# Mutating a nanobody against a DUF192 protein

Target, a DUF192 domain-containing protein from Burkholderiales: MTYIKPMTHAYRPFARRTAVAWLAGLVLSLALPAGAQDRAQRLPAVELRAGFHLIRAKVARTPEQRAIGLMHRKELGANDGMLFVFEQPATQCFWMKNTLIPLSIAFLDDQGRVVNIADMQPQSLDSHCSARPVRFALEMNQGWFARRGIEPGFKLDGPPFAPAR

Starting nanobody (VHH): QVQLVESGGGLVQAGGSLRLSCAASGITFSIRPMGWYRQAPGKERELVAGISRSGRSTYYADSVKGRFTISRDNAKNTVYLQMNSLKPEDTAVYYCAALPSSLDFRTYWGQGTQVTVSS

Predicted structure:
């Protein structure tokens, strides 16, 4: 069964209108047409900067794109990641269902400042949530932020975050 | 138009030294962090060293710490990479990058300069 990364209360793939985000993978369902989407998705990329480090982040904006995330990927380039973009700020929650590689997630405010970071284990159903409402979450290989001294309060730069001047 | 022009690459024996230069034009150099990256055949481009706009803060990849020194001269719009104790594994094309600033989120790249370290 190909799973979508469901989000709890604060995340809804189609409208953020319900507290039910597939109820932790109980979405049995309806993989019709079944099995068609067991491959990693392809998305446009944006370049972000964290100090001297450049990040090539795939952008997941639609509810479907966000729900699939990095599922089924067997590897991720050393500075490749995924930026999840939400239409409204909310407490965002992530898990690692169907995600095969260890990841770290940084929750970012509208200006690209790190709110909190969590390390996430492959295929774990544990929920990892933003400490306050956010519109952005960035997934990288596990430990990527820590090895570079990136902690809460650190500001990332990139087109999604900065207003014109 | 933005130009970054690297120079100083070449062939050198292991244990030798090279000094790379990157001259920038068409940007406001003094507000940009700068980086040196390298790419060996079949490998991803990697950050080697970085330097803040003022020059007071630097970064080095673990593989080059203690051997390479990044510096900049804002009056000349130039960033440098002094490479000492070179090893065959340092063989790559070296690229200068003008990193994003708050005023311009684009990264600008030079054309690259080949560094070859023979054993």
């Amino acid at each position: 069964m190909t799973y979508i990364k469901p989000m709890t209360h604060a995340y809804r793939p189609f409208a953020r209108r319900t507290a039910v985000a597939w109820l932790a993978g109980l979405v049995l369902s309806l993989a019709l047409p079944a099995g068609a989407q067991d491959r990693a998705q392809r998305l446009p990329a944006v370049e972000l900067r964290a100090g001297f480090h450049l990040i090539r982040a795939k952008v997941a904006r639609t509810p479907e794109q966000r729900a699939i995330g990095l599922m089924h990927r067997k590897e991720l380039g050393a500075n490749d990641g995924m930026l999840f973009v939400f239409e409204q700020p909310a407490t965002q929650c992530f898990w690692m269902k169907n995600t095969l590689i260890p990841l770290s997630i940084a929750f970012l405010d509208d200006q690209g400042r790190v709110v909190n970071i969590a390390d996430m284990q492959p295929q774990s159903l544990d929920s990892h949530c933003s400490a306050r409402p956010v519109r952005f979450a960035l997934e990288m290989n596990q430990g990527w932020f820590a090895r570079r001294g990136i902690e809460p309060g650190f500001k990332l730069d990139g087109p999604p975050f900065a207003p014109a001047r | 138009q933005v130009q970054l022009v690297e120079s100083g690459g070449g062939l050198v024996q292991a244990g030798g030294s090279l000094r790379l230069s990157c001259a920038a034009s068409g940007i406001t150099f003094s507000i940009r962090p700068m980086g040196w990256y390298r790419q060996a055949p079949g490998k991803e481009r990697e950050l080697v060293a970085g330097i803040s706009r003022s020059g007071r803060s630097t970064y080095y990849a673990d593989s080059v710490k203690g051997r390479f020194t990044i510096s900049r001269d804002n009056a000349k719009n130039t960033v440098y990479l002094q490479m000492n104790s070179l090893k065959p594994e340092d063989t790559a094309v070296y690229y200068c990058a003008a990193l994003p600033s708050s005023l311009d989120f684009r990264t600008y790249w030079g054309q690259g300069t080949q560094v070859t370290v023979s054993s």

The site spans the target's strand residues E47, R49, H53 and L54 and loop residues F52, G77, G158 and P159. Every structure and binding effect here is computed, not measured.

Each variant is compared with the parent, the best design so far. Mutations are in the binder, numbered sequentially rather than by an antibody scheme.

## 1. G50->W

G50, in CDR2, only grazes the target's F52. Is tryptophan favourable here?

Result: Strongly unfavourable for predicted binding. No reliable pose emerges, perhaps because the large ring cannot fit beside F52.

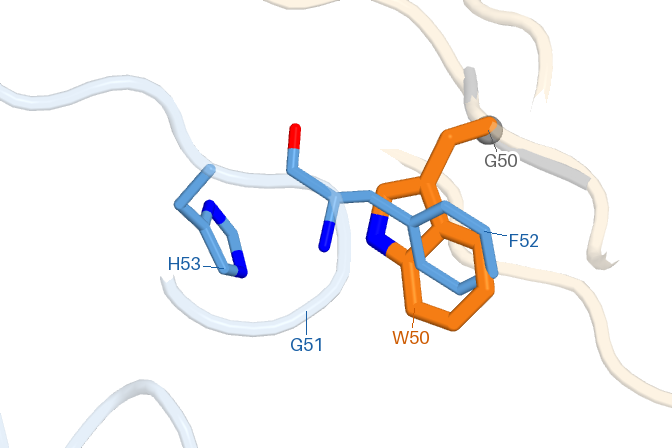
G50->W overlaid on the parent's pose near target G51, F52 and H53, with the old side chain gray, the new orange and the target blue. Dashes in these pictures mark polar contacts in a single prediction; the text goes by what most predictions agree on, which may be fewer bonds.

## 2. Y59->R

Y59, in CDR2, lies against the target's F52 and H53. How does arginine affect affinity?

Result: Predicted affinity falls sharply. R59 hardly reaches either ring, and the pose shifts. Binder E44 gains a salt bridge to target R56, but binder F105 leaves G158 and P159. A flexible, charged chain seems a poor substitute for an aromatic face.

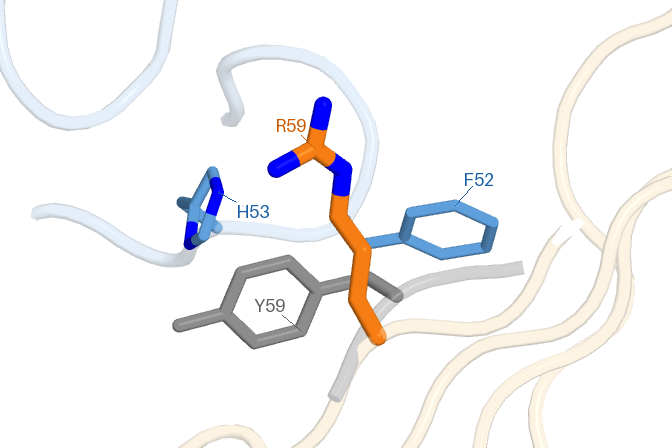
Y59->R beside target F52 and H53.

## 3. T58->L

T58, in CDR2, makes only glancing contact with the target's F52. What is the expected outcome of leucine?

Result: Probably unchanged binding, so the parent stays. L58 is just as peripheral, leaving its extra hydrophobic surface little to cover.

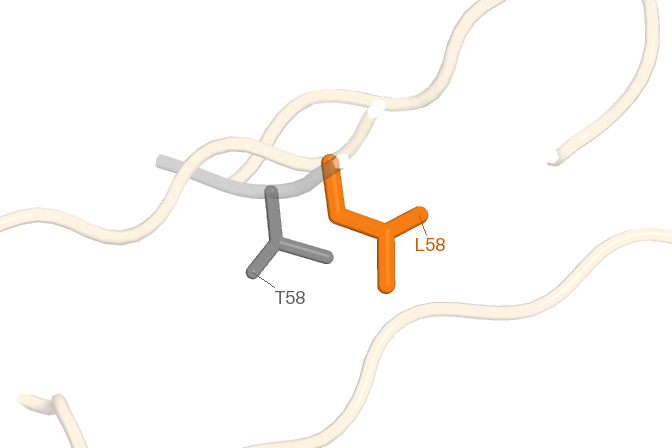
T58->L, with no target residue close enough to draw.

## 4. G50->M

Would flexible methionine, replacing the glycine that skims target F52, bind better or worse than the parent?

Result: Far worse, by prediction. Again there is no dependable pose, suggesting that even a pliable long chain needs too much room.

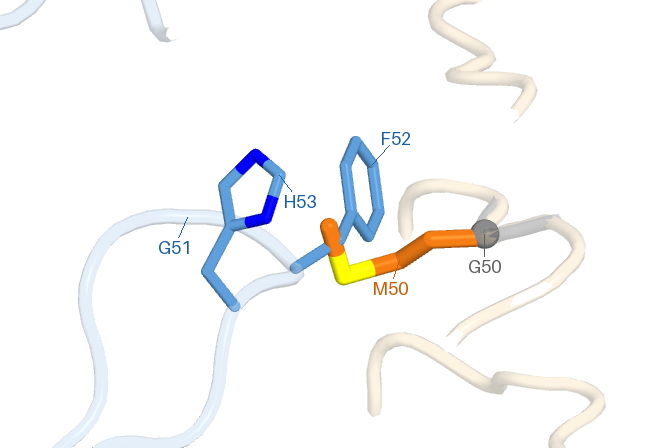
G50->M overlaid on the parent's pose near target G51, F52 and H53.

## 5. F105->A

F105, in CDR3, rests on the target's G158 and P159. What consequence does alanine have?

Result: Modelled binding becomes weaker. A105 merely brushes target A164. Binder T107 also loses its hydrogen bond to E47, and binder W109 leaves L54. The ring probably anchors this edge of the interface.

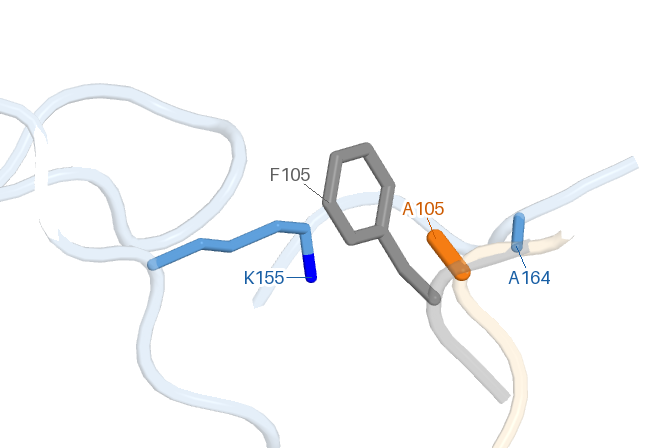
F105->A near target K155 and A164, with the old binder overlaid on the new pose.

## 6. I51->F

I51, in CDR2, scarcely contacts the target's F52. Is phenylalanine worth trying?

Result: Probably not; binding is predicted to fall. F51 gets no better hold on F52, although binder P100 gains contact with L54. These contacts do not explain the loss.

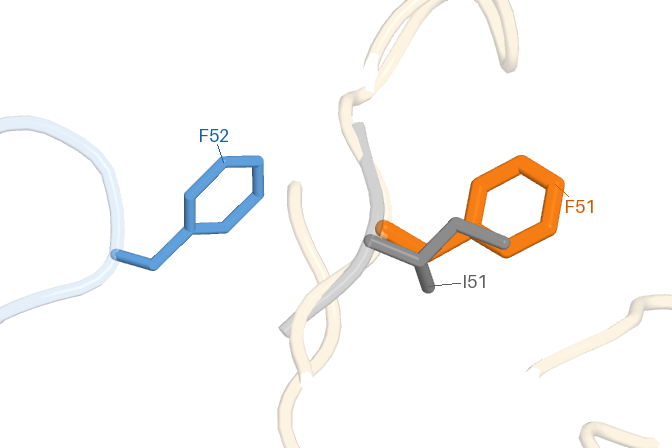
I51->F near target F52.

## 7. L99->D

L99, in CDR3, nestles against the target's F52 and L54. Is aspartate favourable?

Result: Highly unfavourable in the model, which finds no convincing pose. Burying a carboxylate against these hydrophobic residues would cost it its water, a likely reason for the drop.

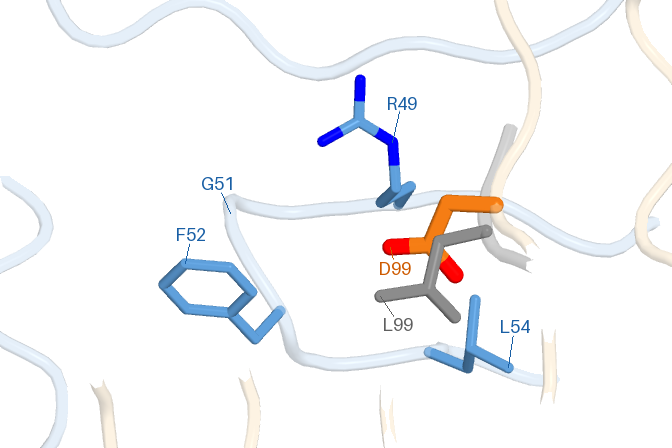
L99->D overlaid on the parent's pose among target R49, G51, F52 and L54.

## 8. T107->N

T107, in CDR3, hydrogen-bonds to the target's E47 and leans on L54. What does asparagine do to affinity?

Result: Computed affinity decreases. N107 keeps both interactions, and binder P100 adds contact with L54, so the contacts offer no clear cause. Threonine's compact, branched shape may simply fit better.

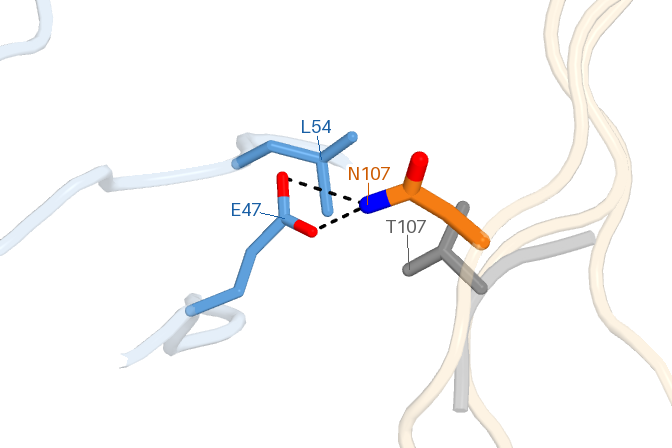
T107->N beside target E47 and L54.

## 9. I51->P

What is the expected outcome of proline in place of I51, which sits at the fringe of target F52?

Result: Probably much diminished binding, with no trustworthy pose. Proline restricts the backbone and removes its hydrogen-bond donor, which may distort the start of CDR2.

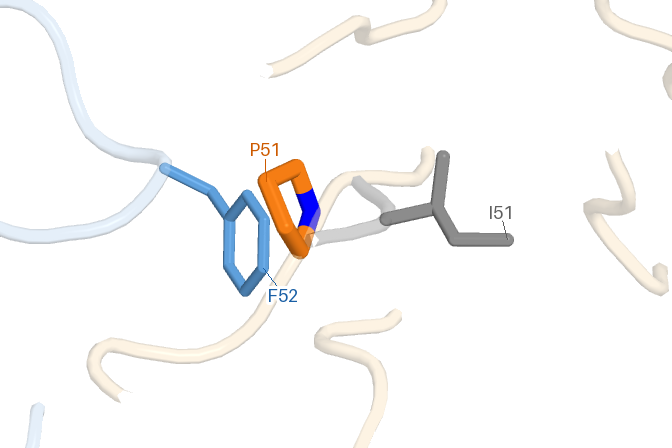
I51->P overlaid on the parent's pose near target F52.

## 10. Y59->M

Would methionine bind better or worse than the tyrosine covering target F52 and H53?

Result: Worse than the parent, by prediction. M59 still meets both rings, but the pose moves. Binder E44 pairs with target R56, while binder L47 loses H53, L99 loses L54 and F105 loses G158. Together with the arginine variant, this suggests that tyrosine's ring helps set the binder's orientation.

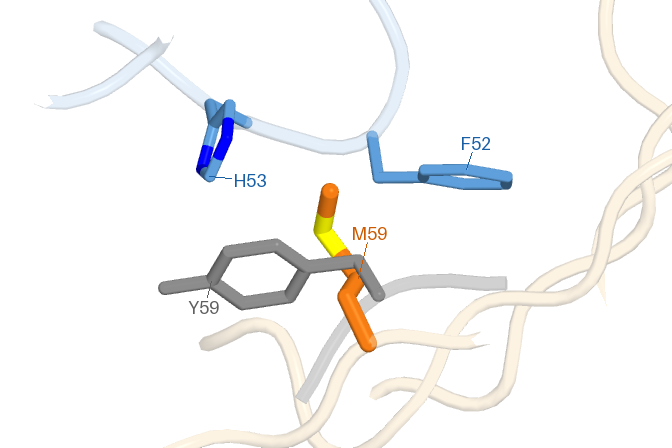
Y59->M beside target F52 and H53.

## 11. L103->R + F105->W

In CDR3, L103 has no lasting target contact, while F105 covers the target's G158 and P159. What consequence does this pair have?

Result: Predicted binding becomes stronger, and this variant becomes the parent. W105 keeps both contacts and extends to D157, while R103 stays unengaged. Binder L99 gains target R49, and P100 trades packing on R49 for L54. The broader ring is a plausible cause, but neither mutation is tested alone.

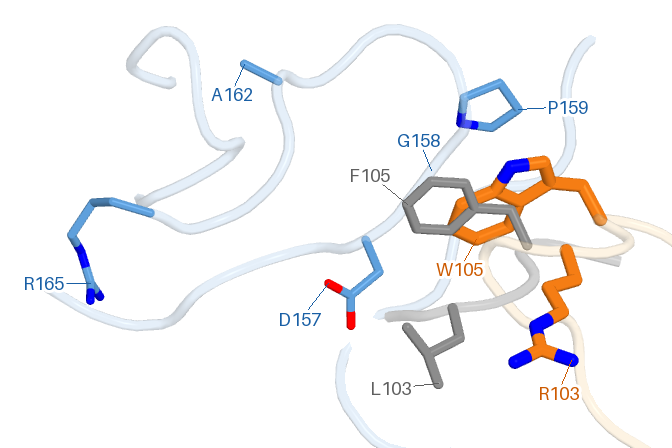
L103->R + F105->W with target D157, G158, P159, A162 and R165.

## 12. W105->M + T107->V

W105 spans the target's D157, G158 and P159; T107 hydrogen-bonds to E47 and touches L54. Are methionine and valine worth trying?

Result: Probably not; a steep fall in binding is predicted. M105 loses P159, and V107 keeps L54 but has no hydroxyl for E47. Binder P100's backbone hydrogen bond to R49 also goes. New contacts from binder E44 to G77 and A78 apparently cannot compensate. Either mutation, or both, could be responsible.

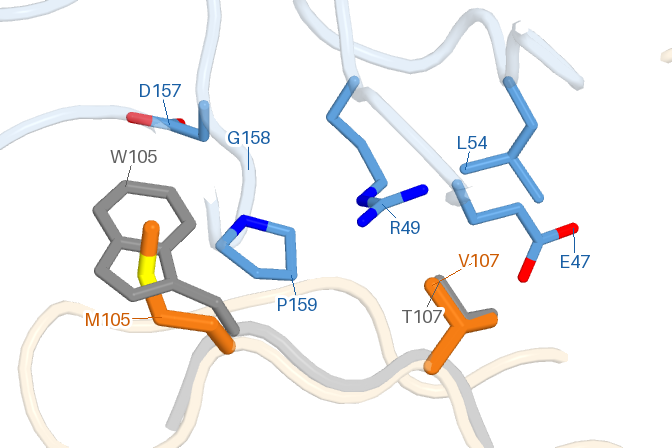
W105->M + T107->V near target E47, R49, L54 and D157 to P159, with the old binder overlaid on the new pose.

## 13. G50->A

G50 still only skims the target's F52. Is alanine favourable?

Result: Favourable for predicted binding, making this the new parent. A50 packs against F52, and binder E44 settles onto G77 and A78, hydrogen-bonding to the A78 backbone. Some contacts go, including binder Y37's hydrogen bond to the F52 backbone. A methyl group seems to fill a gap too small for methionine or tryptophan.

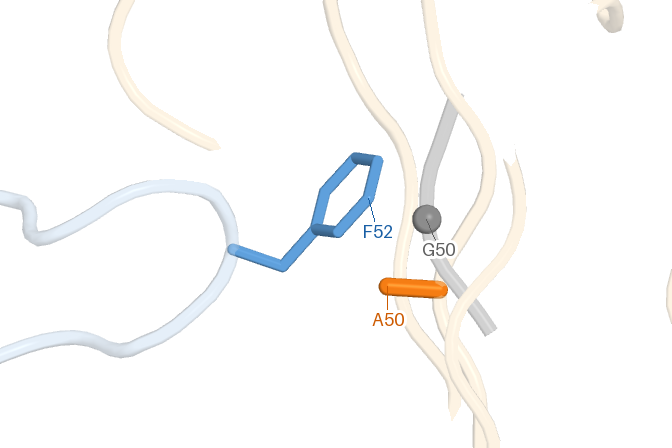
G50->A beside target F52.

## 14. A50->F + P100->D

A50 sits against the target's F52. P100, in CDR3, touches L54 and hydrogen-bonds to R49 through its backbone. How do these replacements affect affinity?

Result: Predicted affinity drops steeply, and no credible pose appears. Crowding at position 50 would match the earlier bulky variants, but losing proline's rigidity or adding charge near target E47 could also matter.

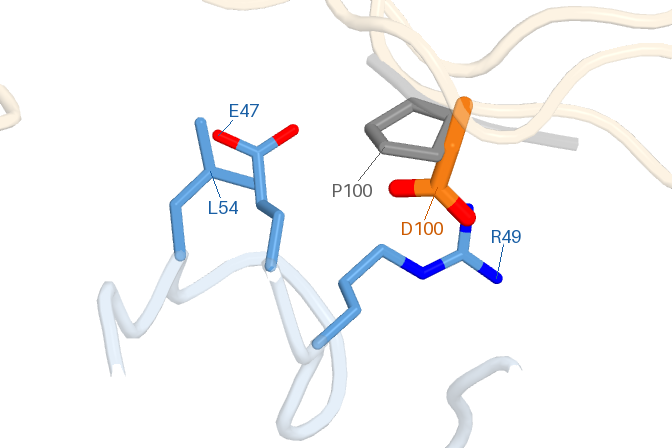
P100->D overlaid on the parent's pose near target E47, R49 and L54.

## 15. P33->G + T107->I

P33, in CDR1, rests on the target's F52, while T107 engages E47 and L54. What is the expected outcome of this pair?

Result: Probably greatly diminished binding. G33 makes no stable contact, and I107 keeps L54 without the E47 hydrogen bond. Binder L99 also loses F52, and W105 loses a hydrogen bond to the E47 backbone. The two mutations' effects cannot be separated.

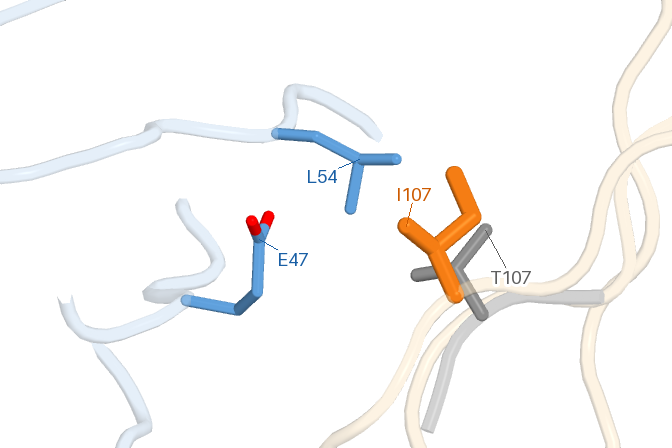
T107->I beside target E47 and L54.

## 16. P33->D

Would aspartate, replacing the proline that touches target F52, bind better or worse than the parent?

Result: Better, by prediction, and the mutation is kept. D33 retains F52 and forms a salt bridge with target R49, against which binder L99 and P100 now also pack. Unlike position 99 between its hydrophobic neighbours, this position seems to offer a carboxylate a well-placed positive partner.

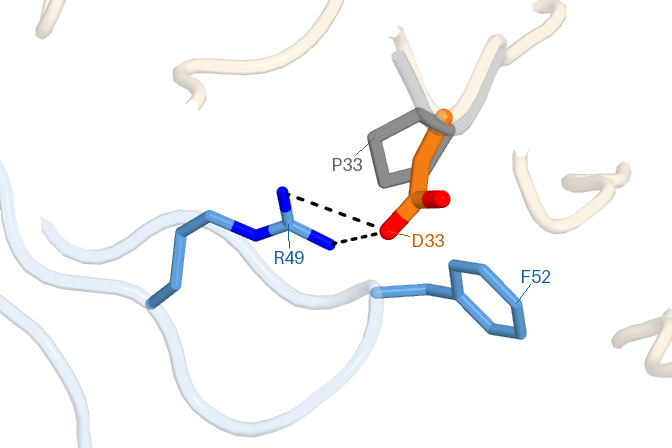
P33->D beside target R49 and F52.

## What this target wants

The best design carries P33->D + G50->A + L103->R + F105->W. It is predicted to bind far better than the start, with a confidently modelled interface.

Final sequence: QVQLVESGGGLVQAGGSLRLSCAASGITFSIRDMGWYRQAPGKERELVAAISRSGRSTYYADSVKGRFTISRDNAKNTVYLQMNSLKPEDTAVYYCAALPSSRDWRTYWGQGTQVTVSS

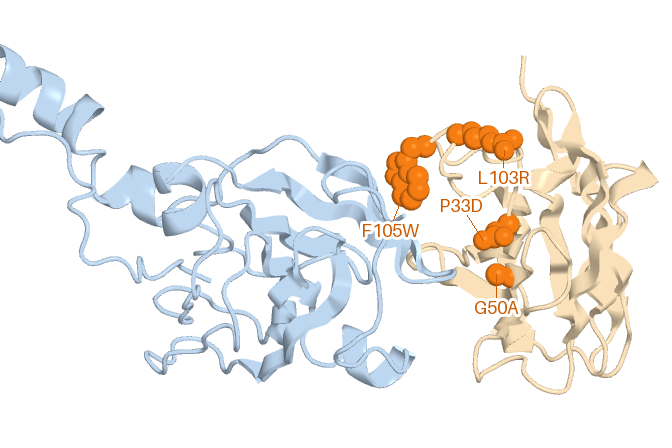
The final complex, with the target pale blue, the binder pale orange and side chains that differ from the start as orange spheres.

The predictions favour close packing around the target's F52, supplied by binder D33, L47, A50, S52, Y59 and L99. Position 50 suits small alanine, 59 an aromatic ring that also meets H53, and 99 a hydrophobic chain that also reaches L54.

Around that core, they favour an acid at 33 for target R49, whose other partners include binder P100. A large aromatic at 105 covers target D157 to P159 and, as tryptophan, hydrogen-bonds to the E47 backbone. Threonine at 107 serves both E47 and L54, while framework E44 contacts G77 and A78.

The predictions argue against bulk at 50, proline or phenylalanine at 51, arginine or methionine at 59, an acid at 99 and a small residue at 105. Every variant replacing T107 also fares worse, though only asparagine is tested alone.